# Changing a minibinder against the lysozyme inhibitor LprI N-terminal domain

The target is a bacterial lysozyme inhibitor LprI N-terminal domain-containing protein.

Target sequence: MSMLASVLFVLAQAAAPAGVDTSKVDPKVAAQVPVITEKLRQWRGTWAAVDGKLACRTVKTSGDEEVDKIGCFATLTCVKPAYPELKAIADGKGTEDDKKLRMRAKLDSLQTCMTRHRGQGIAELALKRGKGA

Starting binder sequence: QYKIEEFPRGTLLLDVDDDSEATKLLKEWLEGKITEDQAEEATKKLAKKTKKKGLKFITFNIFFN

Structure prediction before any mutation:
Amino acid sequence: MSMLASVLFVLAQAAAPAGVDTSKVDPKVAAQVPVITEKLRQWRGTWAAVDGKLACRTVKTSGDEEVDKIGCFATLTCVKPAYPELKAIADGKGTEDDKKLRMRAKLDSLQTCMTRHRGQGIAELALKRGKGA
Amino acid sequence: QYKIEEFPRGTLLLDVDDDSEATKLLKEWLEGKITEDQAEEATKKLAKKTKKKGLKFITFNIFFN
Repeated sequence: MSMLASVLFVLAQAAAPAGVDTSKVDPKVAAQVPVITEKLRQWRGTWAAVDGKLACRTVKTSGDEEVDKIGCFATLTCVKPAYPELKAIADGKGTEDDKKLRMRAKLDSLQTCMTRHRGQGIAELALKRGKGA
Repeated sequence: QYKIEEFPRGTLLLDVDDDSEATKLLKEWLEGKITEDQAEEATKKLAKKTKKKGLKFITFNIFFN
């Protein structure tokens, strides 16, 4: 990850954290980060899996297809490695309510992964739009 | 290693196998042609047809704060 991409990644995860040096970031690129971040907060999706195949569908669009893709890509990137554990819960013993709770807990444990990939997607899109604008 | 197929509104499908019944089922769900309940029922029929015990349609809503 380049120094430029690293700075954008930090900005995408938090509003202008203290101590982050932005002196080498193109202002047009940096300005895209809060715009893309706010759109992504409006996004809602649903993911599904069958036989190791995964899909993610946008339920509520951000109004921006590239931002919606960040939402689904972060989701599937994090869920795919966890799918065997989720399937083991689904196939195992217990009531359906208990299984749903345990799968939810596993999904909650992926929050750090999803935050990281969300931030990476925001940084990458900000670079694209700031450079190509 | 993922193979990704992209759909409108940022919708994605991973590990595409165009010959797979599972892939076809997920595409129908993605495109809104079947509901979650219909996809779940179709997965049960697929499990019987292919004799794959434990084949399940797993789904969850997701959003970021």

All structures and binding effects here are computed predictions, not measurements.

Step 1. The starting binder, our first reference, gets valine in place of Thr59, a strand residue that rests on target Ala48 and hydrogen-bonds to the backbone of Trp47. Does the binder become less sticky? Result: No, it is predicted to be about equally sticky, and the reference stands. Valine keeps the Ala48 contact but has no hydroxyl for the Trp47 bond, which suggests that bond is dispensable.

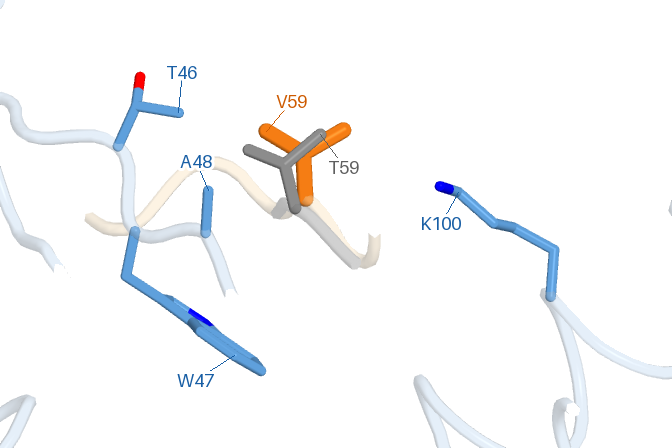
Valine in place of Thr59 near target Thr46, Trp47, Ala48 and Lys100, with the old side chain gray, the new one orange and target residues blue. Here and below, any dashes link polar atoms that lie close in one sampled model; the text follows the consensus of the predictions, so the two can differ.

Step 2. Arginine goes in place of Trp29, on the binder's first helix, which covers target Thr46, Trp47, Ala48, Ala55 and Arg57. Would you keep this variant or drop it? Result: Drop it; predicted binding suffers greatly. No reliable bound arrangement emerges. The broad ring probably seals this face of the target's sheet, whereas arginine covers it poorly and brings positive charge near target Arg57.

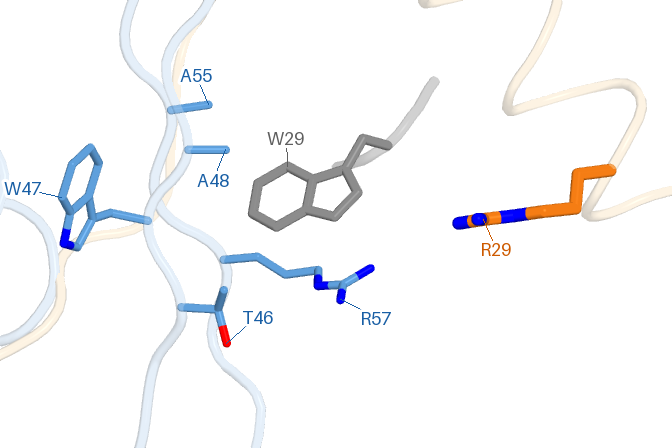
Arginine in place of Trp29, overlaid on the reference by target Thr46, Trp47, Ala48, Ala55 and Arg57.

Step 3. Two binder strands change, with isoleucine in place of Leu12 and tryptophan in place of Phe60. Leu12 touches target Cys72 and Phe73, while Phe60 sits among target Trp47, Lys100, Met103, Arg104 and Leu107. What does this do to the strength of the complex? Result: Nothing notable is predicted, so the reference stays. Both replacements retain these contacts and their backbone pairing, and isoleucine adds target Leu76. Both sites seem to tolerate a similar hydrophobic side chain.

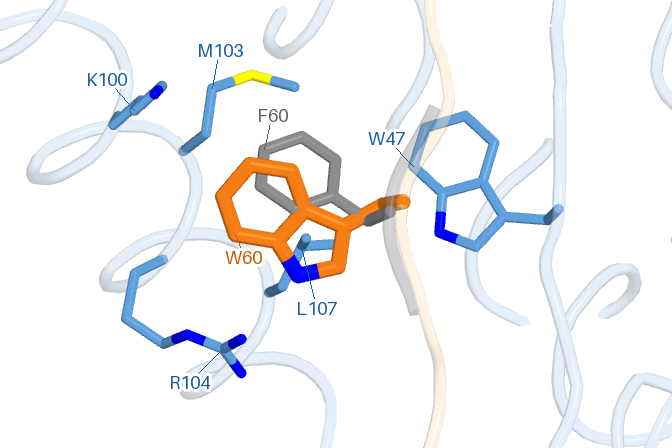
Tryptophan in place of Phe60, among target Trp47, Lys100, Met103, Arg104 and Leu107.

Step 4. Now take lysine in place of Leu12 and aspartate in place of Leu26. The first leucine lies against target Cys72 and Phe73; the second, on the binder's first helix, meets target Ala48, Val50, Lys53 and Leu54. Keep, cut, or indifferent? Result: Cut; predicted binding is far worse. The model cannot place the binder with confidence. Burying charges in greasy patches is the likely cost, though either change could be responsible.

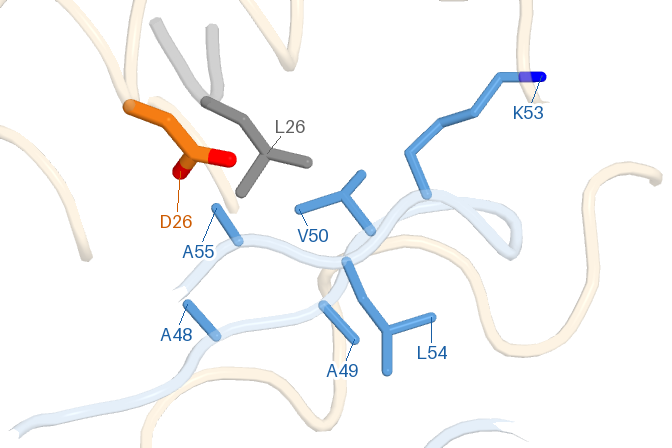
Aspartate in place of Leu26, overlaid on the reference by target Ala48, Val50, Lys53 and Leu54.

Step 5. The binder gets glutamate in place of Asp15, which forms a salt bridge with target Lys80, and alanine in place of Thr23, which only grazes target Lys53. Is it less sticky? Result: No, predicted stickiness is about the same, and the reference holds. Glutamate preserves the bridge and reaches target Lys53, while alanine remains marginal. Either acid appears to serve at position 15.

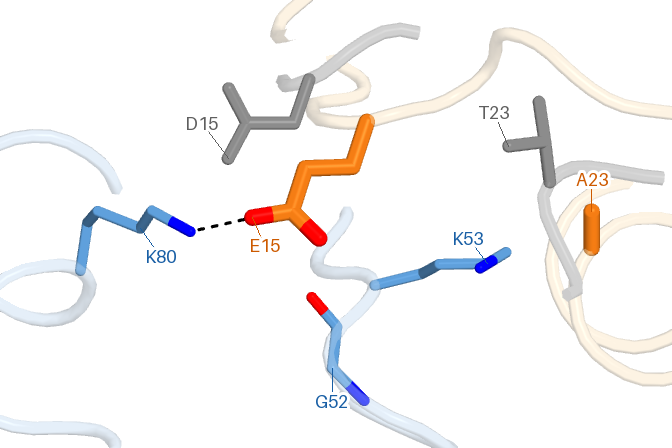
Glutamate in place of Asp15 and alanine in place of Thr23, with target Gly52, Lys53 and Lys80.

Step 6. Two binder loops change, with tyrosine in place of Arg9 and methionine in place of Lys56. Arg9 bonds through its backbone to target Thr58; Lys56 hydrogen-bonds to the backbone of target Ala90, near the like-charged Lys99. Keep the variant or drop it? Result: Drop it; predicted binding suffers. Tyrosine adds packing on target Thr58 and Thr61, and methionine on Ala90 and Lys100. However, the Ala90 bond disappears, as does one from binder Asn61 to target Thr46. The new packing may not repay those losses.

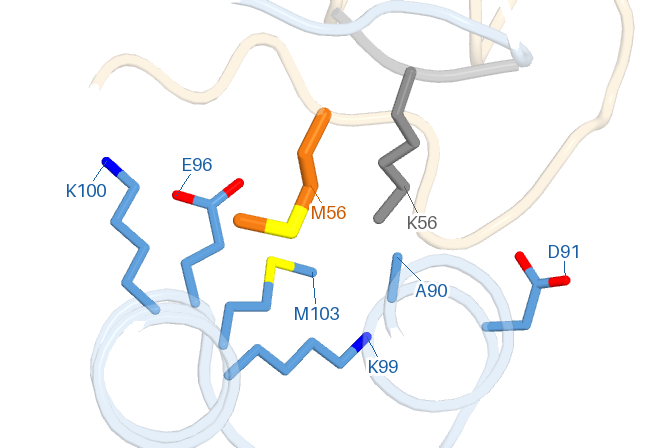
Methionine in place of Lys56, near target Ala90, Glu96, Lys99 and Lys100.

Step 7. Next come phenylalanine in place of Ile62 and methionine in place of Asn65. Ile62, on the binder's third strand, nestles against target Trp43, Gly45, Thr75 and Met114, while the terminal Asn65 skims target Arg41 and Arg118. What happens to the strength of the complex? Result: It is predicted to weaken. The ring keeps the backbone pairing but trades packing on target Trp43 and Gly45 for Trp47 and Leu107; methionine only brushes Gln111. The ring may fit this pocket less well, though its effect is not isolated.

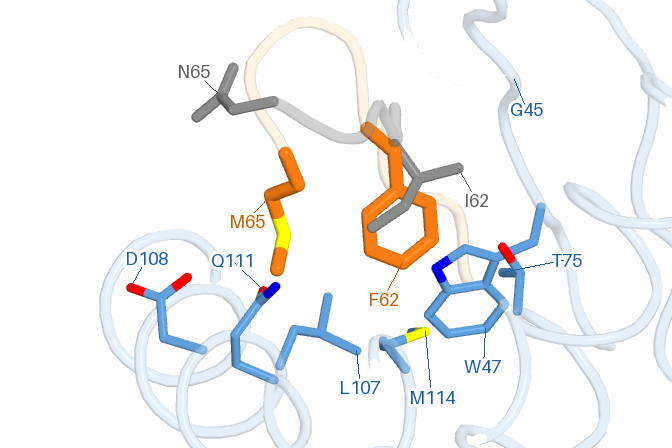
Phenylalanine in place of Ile62 and methionine in place of Asn65, with target Gly45, Trp47, Thr75, Leu107, Gln111 and Met114.

Step 8. Consider glycine in place of Val16, a binder loop residue with no lasting target contact. What is your call: keep, cut, or indifferent? Result: Keep; predicted binding improves, and this becomes the reference. Glycine makes no steady contact either, but the backbone of binder Asp15 now bonds to target Lys53, and binder Ala22 shifts from target Val50 to Asp51 and Lys53. Glycine permits backbone angles that valine resists, which may help the loop settle.

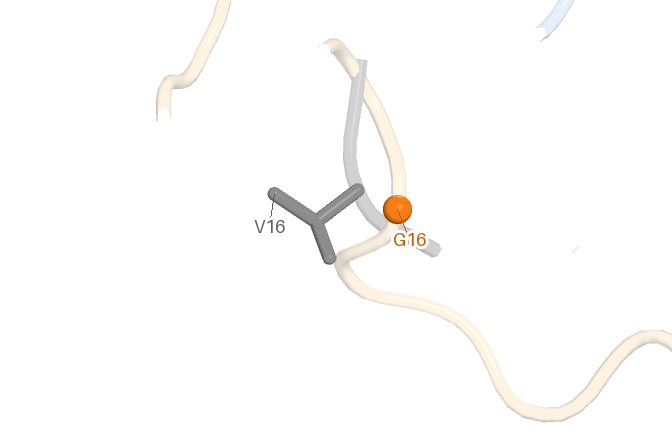
Glycine in place of Val16, with no target residue close enough to draw.

Step 9. The binder gets serine in place of Leu14, a strand residue touching target Leu76, and lysine in place of Leu55, a loop residue on target Val50 and Asp51. Does it become less sticky? Result: Yes, it is predicted to be less sticky, and the reference stays. Serine keeps the backbone pairing with target Leu54 but loses Leu76. Lysine leaves Val50 and bridges to Asp51, while binder Lys52 loses its own bridge there. Hydrophobic packing is apparently surrendered for no net electrostatic gain.

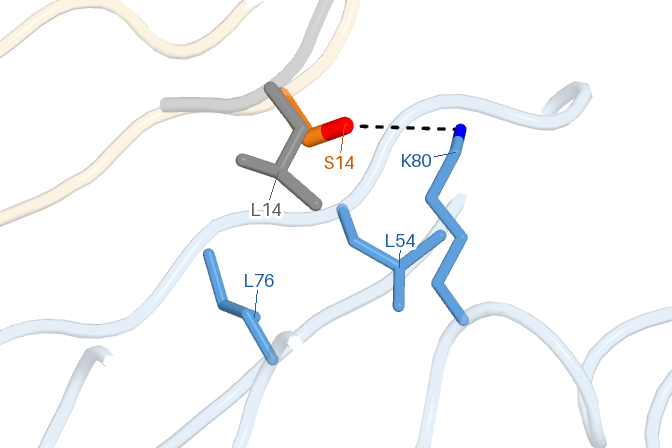
Serine in place of Leu14, near target Leu54, Leu76 and Lys80.

Step 10. Try lysine in place of Leu30, a helix residue against target Ala55 and Arg57, with tyrosine in place of Phe57, a loop residue on target Ala48 and Val50. Would you keep or drop the pair? Result: Drop it; predicted binding suffers badly. No dependable complex is modelled. Lysine may be repelled by target Arg57, and the tyrosine hydroxyl may be awkward to bury.

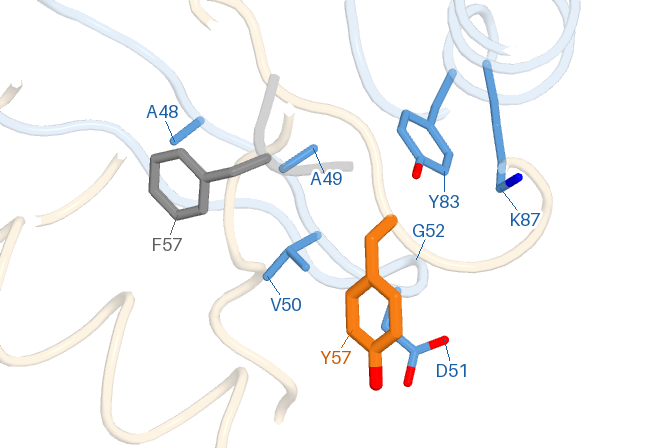
Tyrosine in place of Phe57, overlaid on the reference by target Ala48, Ala49, Val50, Tyr83 and Lys87.

Step 11. This step pairs tyrosine in place of Phe57 with methionine in place of Leu26. Both old binder residues touch target Ala48 and Val50, and Leu26 also meets Lys53. What does the pair do to the complex? Result: It is predicted to weaken it greatly. Both replacements still reach Ala48 and Val50, and methionine adds Ala49 and Ala55, but binder residues 15, 22, 23 and 26 lose contacts with target Lys53. Tyrosine is a suspect, being shared with step 10, yet it is never tested alone.

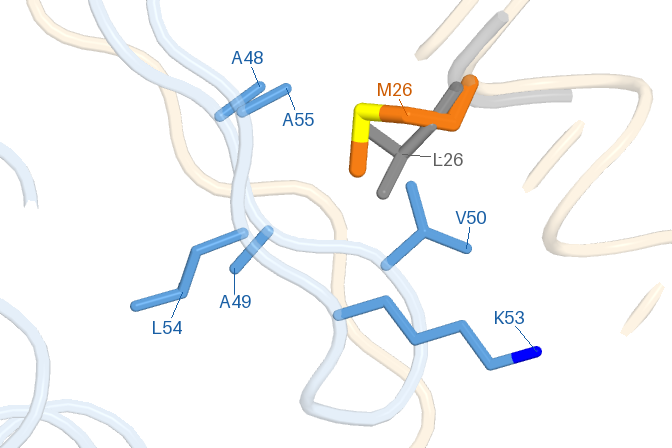
Methionine in place of Leu26, near target Ala48, Ala49, Val50, Lys53 and Ala55.

Step 12. The changes are glycine in place of Asp18 and isoleucine in place of Lys52. These binder loop residues form salt bridges with target Lys53 and Asp51, respectively. Keep, cut, or indifferent? Result: Cut; predicted binding worsens. Neither replacement holds a steady contact. Binder Asp17 takes over the Lys53 bridge, but that seems too little to offset losing two charge pairs around this turn of the target.

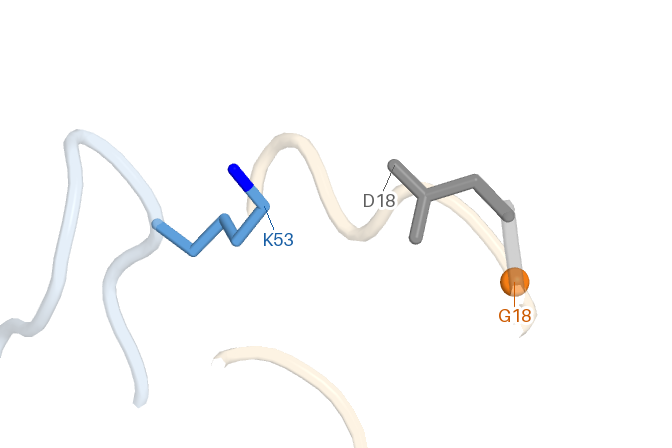
Glycine in place of Asp18, near target Lys53.

Step 13. The binder gets alanine in place of Leu14, which touches target Leu76, and aspartate in place of Phe57, which covers target Ala48 and Val50. Does it become less sticky? Result: Yes, far less by prediction, so the reference remains. Alanine, like serine earlier, loses Leu76. Aspartate hardly reaches the target, and neighbouring binder Ile58 loses its backbone pairing with target Ala49. Stripping two hydrophobic contacts probably loosens the strand pairing as well.

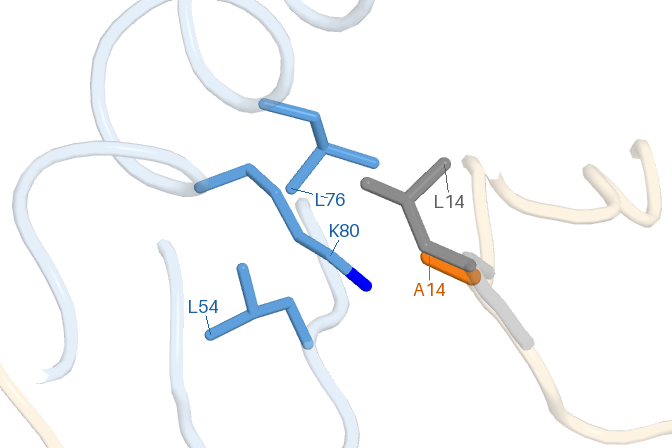
Alanine in place of Leu14, near target Leu54, Leu76 and Lys80.

Step 14. Take glycine in place of Ala22, a helix residue against target Asp51 and Lys53, and glutamate in place of Phe57, the ring on target Ala48 and Val50. Is this one to keep or drop? Result: Drop it; predicted binding falls steeply. Both replacements only skim the target, and binder Leu26 and Thr59 lose target Ala48. Glycine may destabilize the helix, while an acid again seems a poor cover for this nonpolar patch.

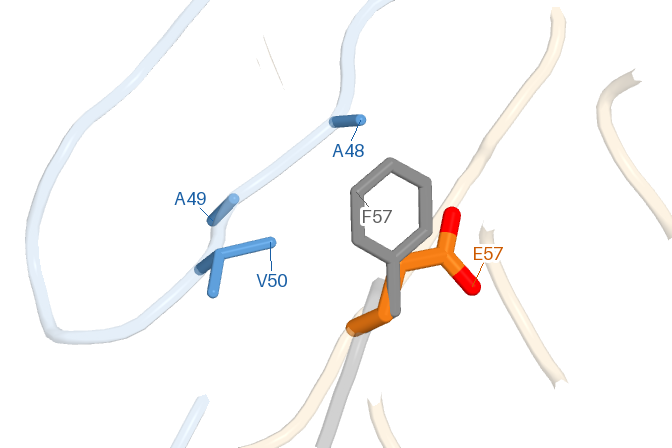
Glutamate in place of Phe57, near target Ala48, Ala49 and Val50.

Step 15. The binder receives phenylalanine in place of Tyr2, a loop residue leaning on target Lys80, and tyrosine in place of Thr59, which rests on target Ala48. What does this do to the strength of the complex? Result: It is predicted to strengthen it, and both changes enter the reference. Phenylalanine keeps the Lys80 contact. Tyrosine spans target Thr46 and Ala48, and its backbone bonds to Lys100. Wider coverage of the target strand may explain the gain, though the two changes cannot be separated.

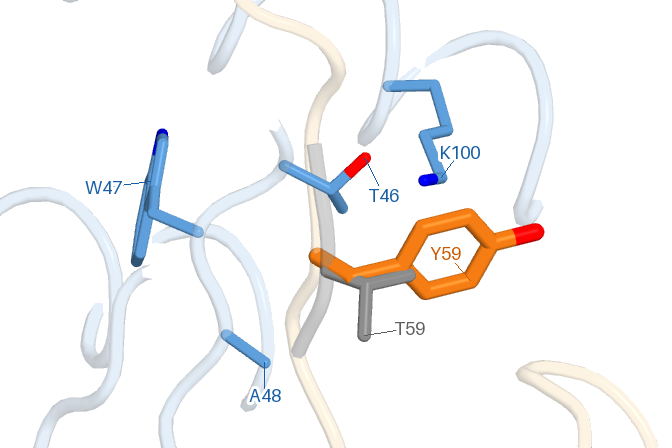
Tyrosine in place of Thr59, near target Thr46, Trp47, Ala48 and Lys100.

Step 16. Now try tyrosine in place of Ser20, a loop residue at the fringe of target Lys53, and valine in place of Ile58, a strand residue against target Trp47 and Ala90. Keep, cut, or indifferent? Result: Cut; predicted binding declines. Tyrosine lies against Lys53, but binder Asp18 loses its salt bridge there. The shorter valine trades target Trp47 and Ala90 for Ala49 and Met103. Either the lost bridge or a less filled pocket could be the cause.

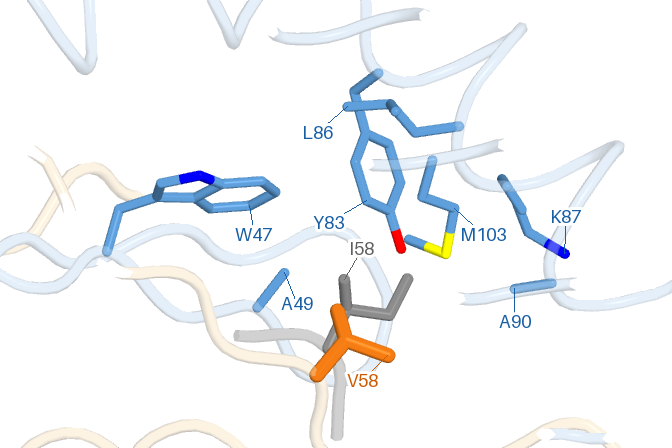
Valine in place of Ile58, near target Trp47, Ala49, Ala90 and Met103.

Step 17. Two binder strands change, with serine in place of Thr11 and aspartate in place of Asn61. Thr11 touches target Arg57 and hydrogen-bonds to the backbone of Thr58; Asn61 hydrogen-bonds to target Thr46. Does the binder become less sticky? Result: No, it is predicted to be stickier, and becomes the reference. Both hydrogen bonds survive. Serine gives up the Arg57 packing, while the aspartate's backbone gains a bond to target Arg104. A negative charge may suit that basic neighbourhood, but neither change is tested alone.

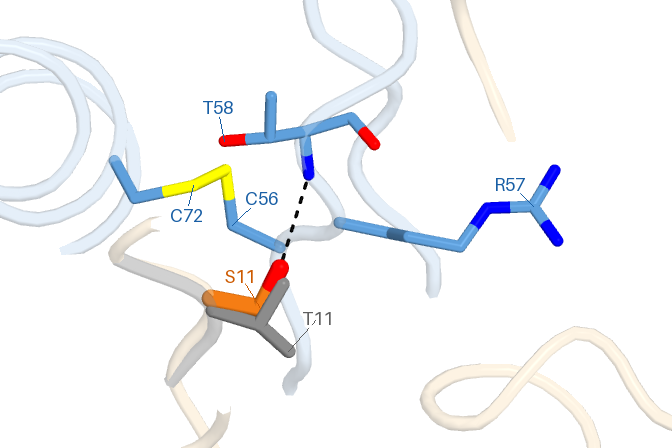
Serine in place of Thr11, near target Cys56, Arg57, Thr58 and Cys72.

The best design overall carries the changes from steps 8, 15 and 17: Phe2, Ser11, Gly16, Tyr59 and Asp61. It is predicted to bind far better than the starting binder, with a confidently modelled interface.

Final binder sequence: QFKIEEFPRGSLLLDGDDDSEATKLLKEWLEGKITEDQAEEATKKLAKKTKKKGLKFIYFDIFFN

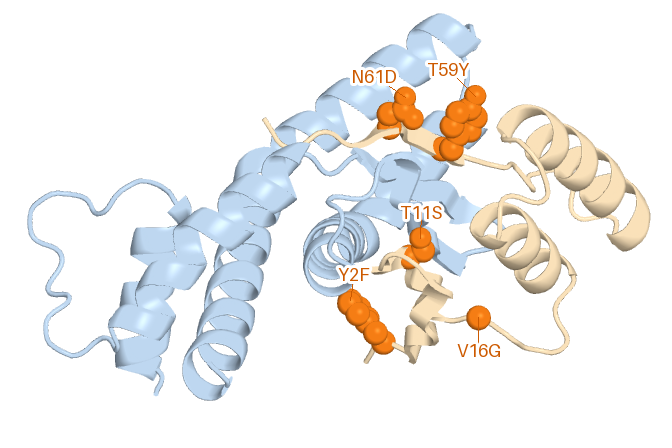
The whole final complex, with the target pale blue, the binder pale orange and the side chains that differ from the start as orange spheres.

The predictions favor a binder that pairs with both edges of the target's sheet: binder residues 12 and 14 with target Cys56 and Leu54, and 58, 60 and 62 with target Ala49, Trp47 and Gly45. These strands do best with hydrophobic side chains: leucine or isoleucine at 12, leucine at 14, isoleucine at 58 and 62, and a large aromatic at 60.

Over the sheet's face, the favored binder residues are Trp29, Leu26, Leu30, Leu55 and Phe57, with room for tyrosine at 59. Around the rim, the predictions favor a flexible glycine at 16, acids at 15 and 18 facing target Lys80 and Lys53, and lysine at 52 facing target Asp51. Serine at 11 and aspartate at 61 supply hydrogen bonds.

The predictions disfavor charges in the hydrophobic contacts, shrinking Leu14, and the tyrosine or acids tried at 57. Most of these lessons rest on paired changes; only the need for Trp29 over arginine, the benefit of Gly16 and the tolerance of valine at 59 come from single ones.